Biochemist: The target is a MobA-like NTP transferase domain-containing protein from Bacillota, and the binder is a 68-residue minibinder.

Target sequence: MKIDLIIPAAGFASRFPVNKLLYSLHGKCILEHVLDVVEQLDFHAIYVVTQYPEIKQLLSKRKAVCVWNPQPQKGLSSSLLVGLQECKDADAVMFLNGDMPYIKKESLVRMMVLASDEHIVCGRYQGMIQNPMLFPICYREELERLSGDRGAKGIALYHLESCRFVELSEKEVCDVDTLADIYEN

Starting binder sequence: QNPELQAKLNEAAGEAKKLYEAVVKGAEENKGLFKSDKERDKYLDKMFDLIYRQYSRAEKKLKEEAAQ

Structure prediction before any mutation:
């Protein structure tokens, strides 16, 4: 099964004083923590969707492919759509936020093992759907109808009978929104 | 493996789908009450979390009952 990964990385971090994906955490930037994990896995392709030249430069040395979003102000859905346009030879697509530096390889492997041509595979923590989320390509048209800052969570919710879940730990679901999030962990 | 459990889980998913449709329709019919499309999207995300939480509680209860 060919699984493509889309990492939206073009968003605006209003609560963070700098571009948070480039902020150093334990000797690497936050995005690099995610990339180091996902580049160990058997993804067919890894796309990082960005508007930031610094992220493009970072990716020039990595397996992940830089994809440019010319209009990221249209919201998260625009980055997902731009990434999805690259996934022409995939059987399934995974969405993973670039601000989850503690995501574990083992959790992603469990999600990829559950991948099929029928089931949506979602992360879950304390009864809440989390990224990452993996969609069989038959959901392409529904994904293409996303708009604004809405992610794919609503599609999973509409098709709960088709969902399978992988439990994530509290640390794994920690996304970095503020400098306090960095130092409290 | 448990057809009776799976049927009950599908019913719970069907209820979540009905709530999803009602929330989306309500947000569309009342779009003028939101300050912006961004605030509407935040509202929808929160409502989707609540719908899923209700489903997750039902799922847990059904699985516990099936294990007895």

Where do they meet?

Structural biologist: The target's site combines a helical stretch bearing Lys153, Gly154, Leu157, Tyr158, Leu160 and Glu161 with strand residues Arg124, Met128, Ile129 and Phe165, and loops carrying Gly127, Asp149 and Arg150. Two binder helices lie across it. Every residue we discuss above 100 belongs to the target. All structures and binding effects here are computed rather than measured, and may be mistaken.

Biochemist: Would mutating the binder's aspartate 41 to valine and tyrosine 55 to glutamine be a gain or a loss for binding?

Structural biologist: A predicted loss. Both sit on helix 2, where Asp41 forms a salt bridge with the target's Arg150 and a hydrogen bond to the Asp149 backbone, while Tyr55 rests against Leu160. The variant has no reliable placement on the target. Valine cannot make those polar bonds and glutamine offers less hydrophobic surface, so either could be responsible.

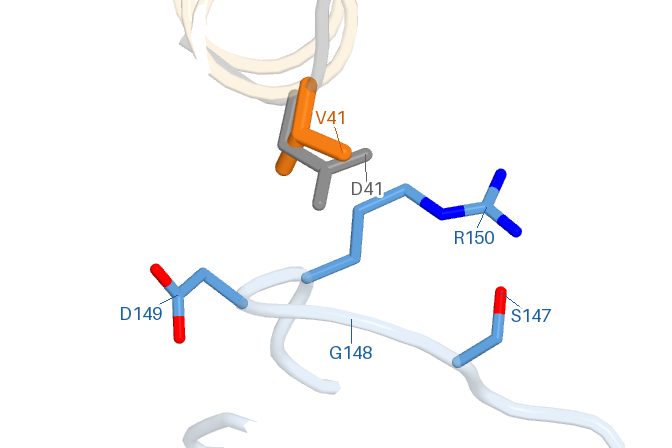
Aspartate 41 to valine is overlaid on the earlier pose near target Asp149 and Arg150, with the old side chain gray, the new one orange and target residues blue. The close-ups each come from a single predicted structure, whose polar contacts are dashed; a bond that most other predictions lack is treated as absent in the text.

Biochemist: How does isoleucine 51 to methionine compare with the starting design?

Structural biologist: It probably underperforms it. Ile51, on helix 2, touches the target's Leu157, and with methionine the docking becomes uncertain. Both are hydrophobic, so the stiffer, branched shape of isoleucine may be what suits this spot.

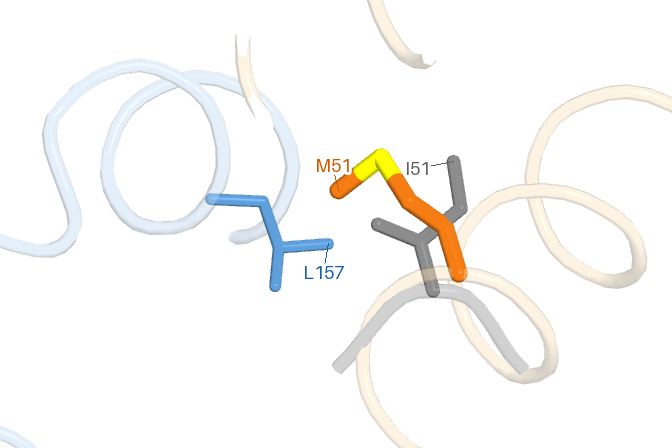
Isoleucine 51 to methionine is shown beside target Leu157.

Biochemist: Are arginine 53 to tyrosine and tyrosine 55 to methionine expected to increase affinity?

Structural biologist: No, a decrease is expected. On helix 2, Arg53 only grazes the target's Gly127, while Tyr55 covers Leu160. No dependable complex emerges for the variant. Losing the ring at 55 or adding one at 53 might spoil the fit, but the effects cannot be separated.

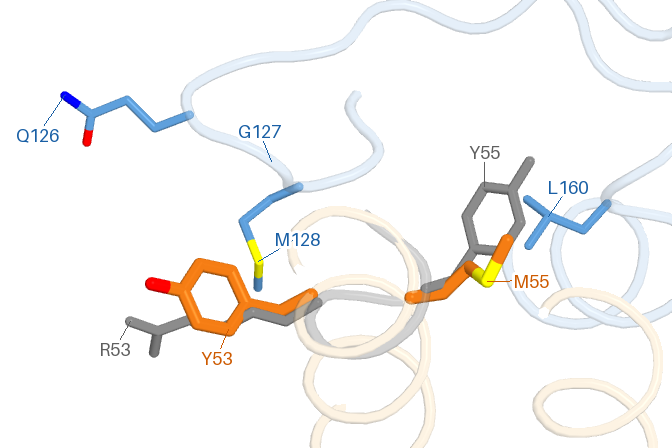
Arginine 53 to tyrosine and tyrosine 55 to methionine appear with target Gly127, Met128 and Leu160.

Biochemist: Is phenylalanine 48 to tyrosine a gain or a loss?

Structural biologist: A loss, by prediction. Phe48 extends from helix 2 onto the target's Gly154 and Leu157. Glycine has no side chain, which lets a ring lie close to the helix. The variant's position is unresolved, but I suspect the added hydroxyl lacks room or a hydrogen-bond partner.

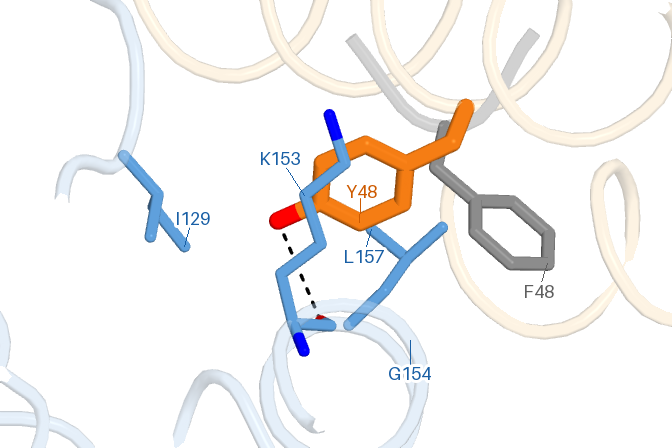
Phenylalanine 48 to tyrosine is shown among target Ile129, Lys153, Gly154 and Leu157.

Biochemist: How does aspartate 45 to alanine measure up?

Structural biologist: It probably falls short of the starting design. Asp45, on helix 2, pairs with the target's Lys153. Alanine cannot form that salt bridge, which plausibly explains why the variant finds no convincing binding arrangement.

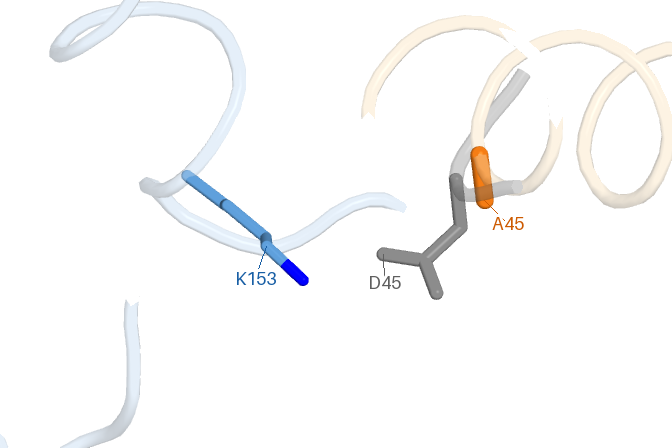
Aspartate 45 to alanine is shown opposite target Lys153.

Biochemist: Should aspartate 41 to tyrosine with tyrosine 55 to isoleucine raise affinity?

Structural biologist: No, it is expected to fall. The binder again gives up the carboxylate facing the target's Asp149 and Arg150 along with the ring on Leu160, and its new contacts cannot be trusted. These positions change together here too, so neither takes the blame alone. The starting sequence remains the best design so far.

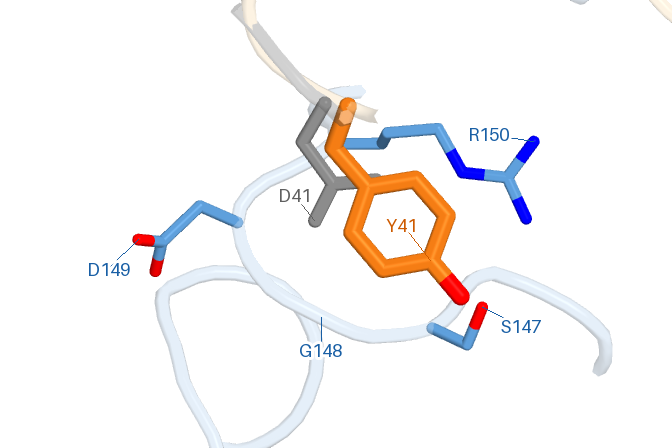
Aspartate 41 to tyrosine is superimposed on the earlier pose beside target Asp149 and Arg150.

Biochemist: Would lysine 17 to arginine be a gain or a loss?

Structural biologist: A large predicted gain. Lys17, on helix 1, lies against the target's Tyr158 and forms a salt bridge with Glu161. Arginine keeps both interactions and adds a hydrogen bond to the Tyr158 backbone. Its broad guanidinium group seems able to serve the acid and the backbone at once. This becomes the best design so far.

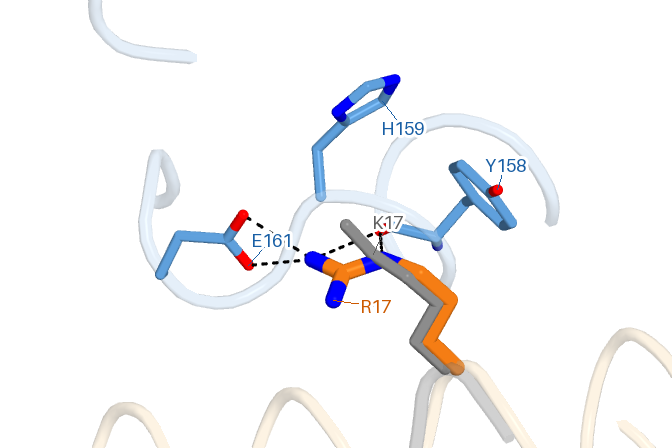
Lysine 17 to arginine is shown with target Tyr158, His159 and Glu161.

Biochemist: With Arg17 in place, how does phenylalanine 48 to tyrosine compare?

Structural biologist: It probably does far worse than the best design so far. Phenylalanine's packing on the target's Gly154 and Leu157 again gives way to an uncertain complex. Seeing this in both backgrounds suggests that the patch tolerates the hydroxyl poorly.

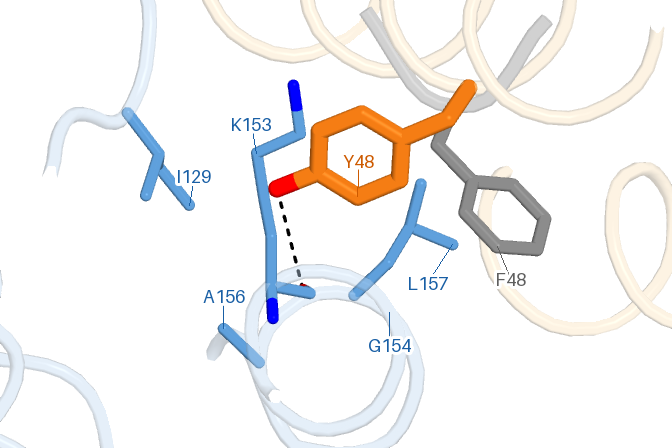
Phenylalanine 48 to tyrosine appears with target Ile129, Lys153, Gly154, Ala156 and Leu157.

Biochemist: Is asparagine 10 to arginine expected to strengthen binding?

Structural biologist: No, weaker binding is expected. This helix 1 position only brushes the target's Glu161 with either side chain, and no salt bridge appears despite the opposite charges. The contacts do not explain the decline.

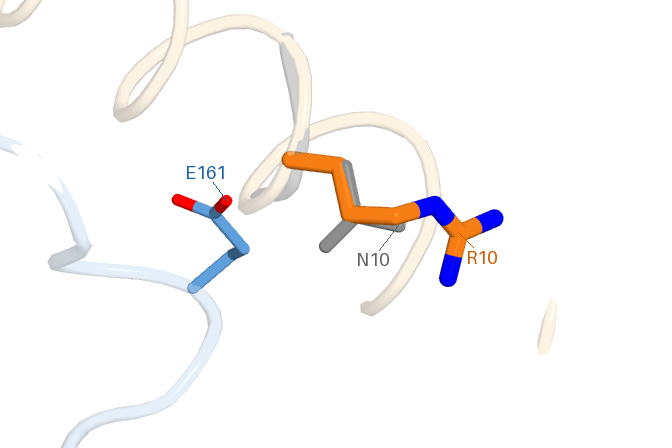
Asparagine 10 to arginine is shown near target Glu161.

Biochemist: Do lysine 46 to arginine and glutamine 54 to glutamate amount to a gain or a loss?

Structural biologist: A computed gain. Neither helix 2 position makes lasting contact with the target, before or after, so the interface offers no explanation. An effect on helix stability or overall charge is possible, and neither mutation can be credited alone. Both join Arg17 in the best design so far.

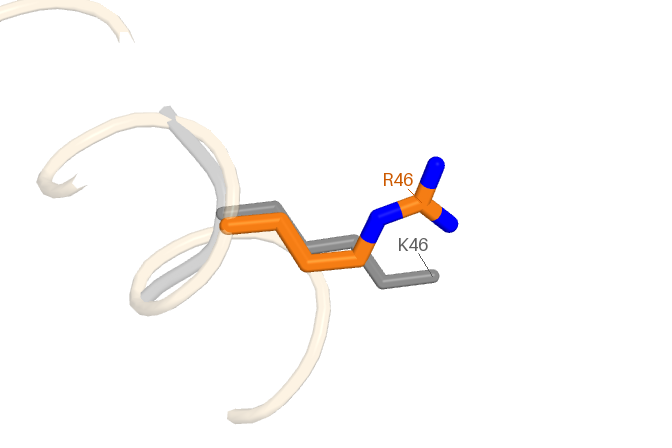
Lysine 46 to arginine is shown with no target residue close enough to draw.

Biochemist: How does tyrosine 52 to alanine fare against that design?

Structural biologist: It probably outperforms it by a wide margin. Tyr52, on helix 2, hydrogen-bonds to the target's Arg124 and touches Gly127, Met128, Ile129, Leu157, Leu160 and Phe165. Alanine touches only Ile129. However, the binder's Arg53 now settles against Gly127 and Met128, with a backbone-to-backbone hydrogen bond to Gly127. My inference is that the bulky tyrosine, for all its contacts, holds the helix away from that loop. Ala52 is carried forward.

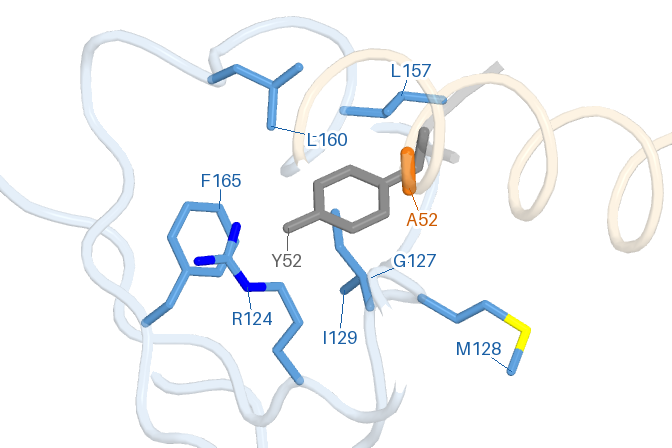
Tyrosine 52 to alanine is shown among target Arg124, Gly127, Met128, Ile129, Leu157, Leu160 and Phe165.

Biochemist: Should we expect higher affinity from aspartate 49 to histidine?

Structural biologist: No, a large decrease is expected. Asp49, on helix 2, leans on the target's Met128 and forms a salt bridge with Lys153. Histidine still meets Met128 but offers Lys153 only a hydrogen bond. Elsewhere, the binder's Phe48 reaches Ile129 and its Ser56 gains hydrogen bonds to Arg124 and Gly127, while its Arg17 and Glu21 lose theirs to Tyr158. Removing the charge pair may shift the binder at the expense of helix 1.

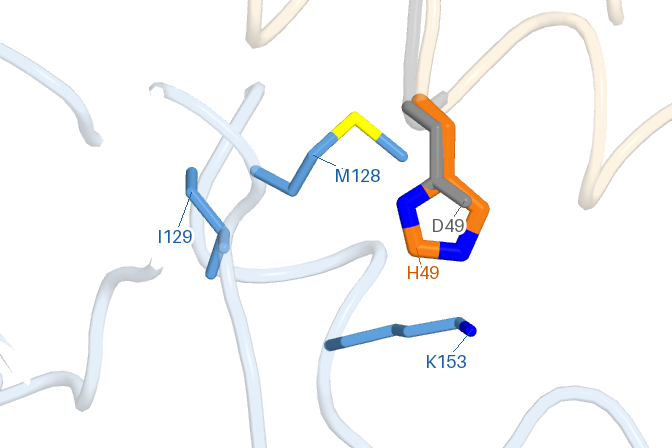
Aspartate 49 to histidine appears beside target Met128, Ile129 and Lys153.

Biochemist: Would tyrosine 20 to valine be a gain or a loss?

Structural biologist: Neither, as predicted binding is about the same. Tyr20, on helix 1, spans the target's Gly154, Leu157 and Tyr158. Valine reaches only Leu157, and the binder's Ile51 loses its own contact with that leucine. The ring appears dispensable, but the best design so far keeps Tyr20.

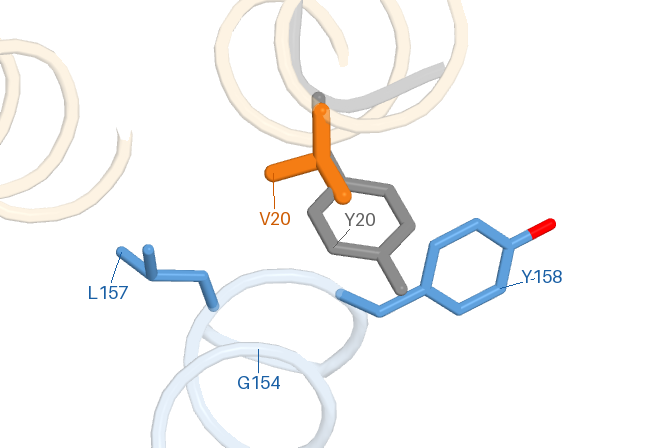
Tyrosine 20 to valine is shown against target Gly154, Leu157 and Tyr158.

Biochemist: How do alanine 52 to aspartate and arginine 53 to alanine compare with the best design so far?

Structural biologist: That variant probably falls far behind. Asp52 keeps the contact with the target's Ile129, bonds to its backbone, touches Met128 and Leu157, and pairs with Lys153. But Ala53 loses the hold on Gly127 and scarcely reaches Met128. The binder's Asp45 also loses Lys153, Ile51 loses Leu157, and Tyr55 loses Phe165. The new acid may compete for the lysine and be costly to bury, though removing the arginine could matter as much.

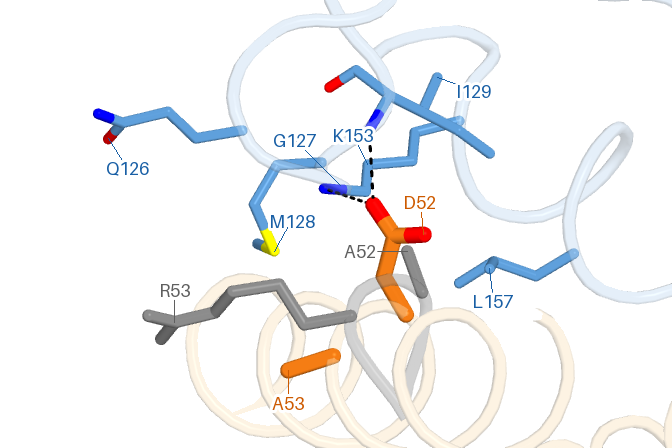
Alanine 52 to aspartate and arginine 53 to alanine appear with target Gly127, Met128, Ile129, Lys153 and Leu157.

Biochemist: Are arginine 17 to proline and glutamate 59 to aspartate expected to increase affinity?

Structural biologist: No, a steep drop is expected. Arg17 engages the target's Tyr158 and Glu161, and Glu59, on helix 2, forms a salt bridge with Arg124. The variant cannot be placed with any certainty. Proline removes the charge and may distort helix 1, while the shorter aspartate may not reach Arg124.

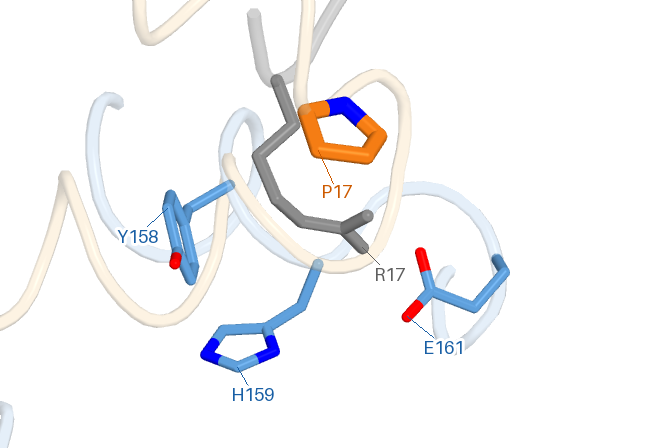
Arginine 17 to proline is overlaid on the earlier pose near target Tyr158, His159 and Glu161.

Biochemist: Would tyrosine 20 to aspartate with glutamate 59 to leucine be a gain or a loss?

Structural biologist: A large predicted loss, with no well-defined complex. Aspartate would put a charge where Tyr20 covers the target's Gly154, Leu157 and Tyr158, and leucine cannot replace the salt bridge to Arg124. Since valine is tolerated at 20, the missing ring seems a less likely cause than either change in charge.

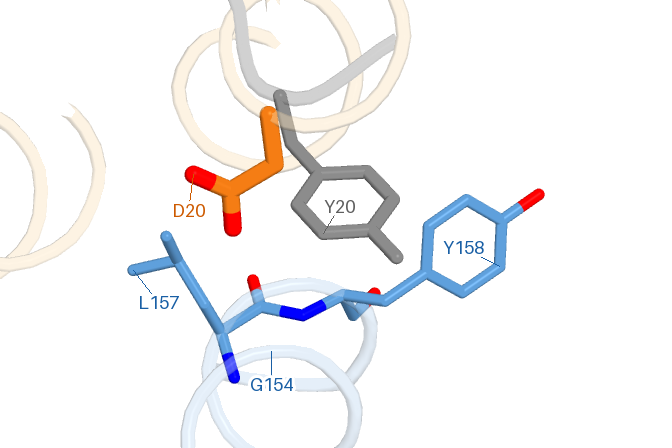
Tyrosine 20 to aspartate is superimposed on the earlier pose by target Gly154, Leu157 and Tyr158.

Biochemist: Which design comes out best overall?

Structural biologist: The one combining lysine 17 to arginine, lysine 46 to arginine, tyrosine 52 to alanine and glutamine 54 to glutamate. It is predicted to bind far better than the start, and its interface is modelled with confidence.

Final binder sequence: QNPELQAKLNEAAGEARKLYEAVVKGAEENKGLFKSDKERDKYLDRMFDLIAREYSRAEKKLKEEAAQ

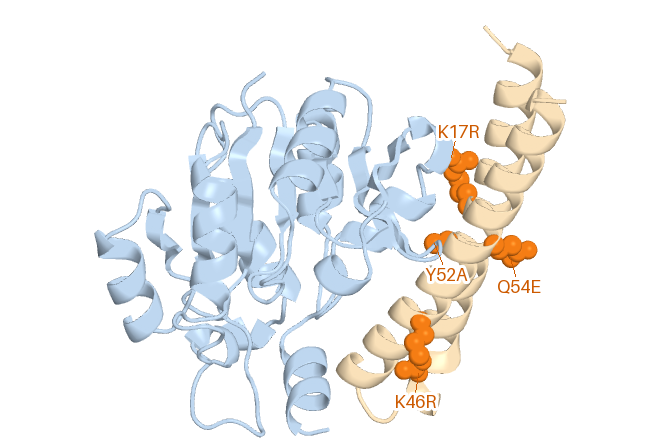
The whole final complex shows the target in pale blue and the binder in pale orange, with side chains that differ from the start as orange spheres.

Biochemist: So what does this target want from a binder?

Structural biologist: The predictions favor a nonpolar center ringed by matched charges. The center is the binder's Phe48 over the target's Gly154 and Leu157, supported by Ile51 and by tyrosine or valine at 20. Around it, they favor arginine at 17 for the target's Tyr158 and Glu161, and aspartates at 45 and 49 for Lys153. At 52 they prefer a small side chain, apparently so that the backbone of binder residue 53 can meet Gly127.

Asp41 facing Arg150, Tyr55 on Leu160 and Phe165, and Glu59 facing Arg124 also look worth keeping, as do Arg53 and the noncontacting Arg46 and Glu54, though the evidence for all of these comes from paired mutations.

The predictions argue against tyrosine at 48 or 52, methionine at 51, arginine at 10, and removing either acid that faces Lys153. More tentatively, they also disfavor proline at 17 and an acid at 20 or 52, where the binder meets largely nonpolar surface.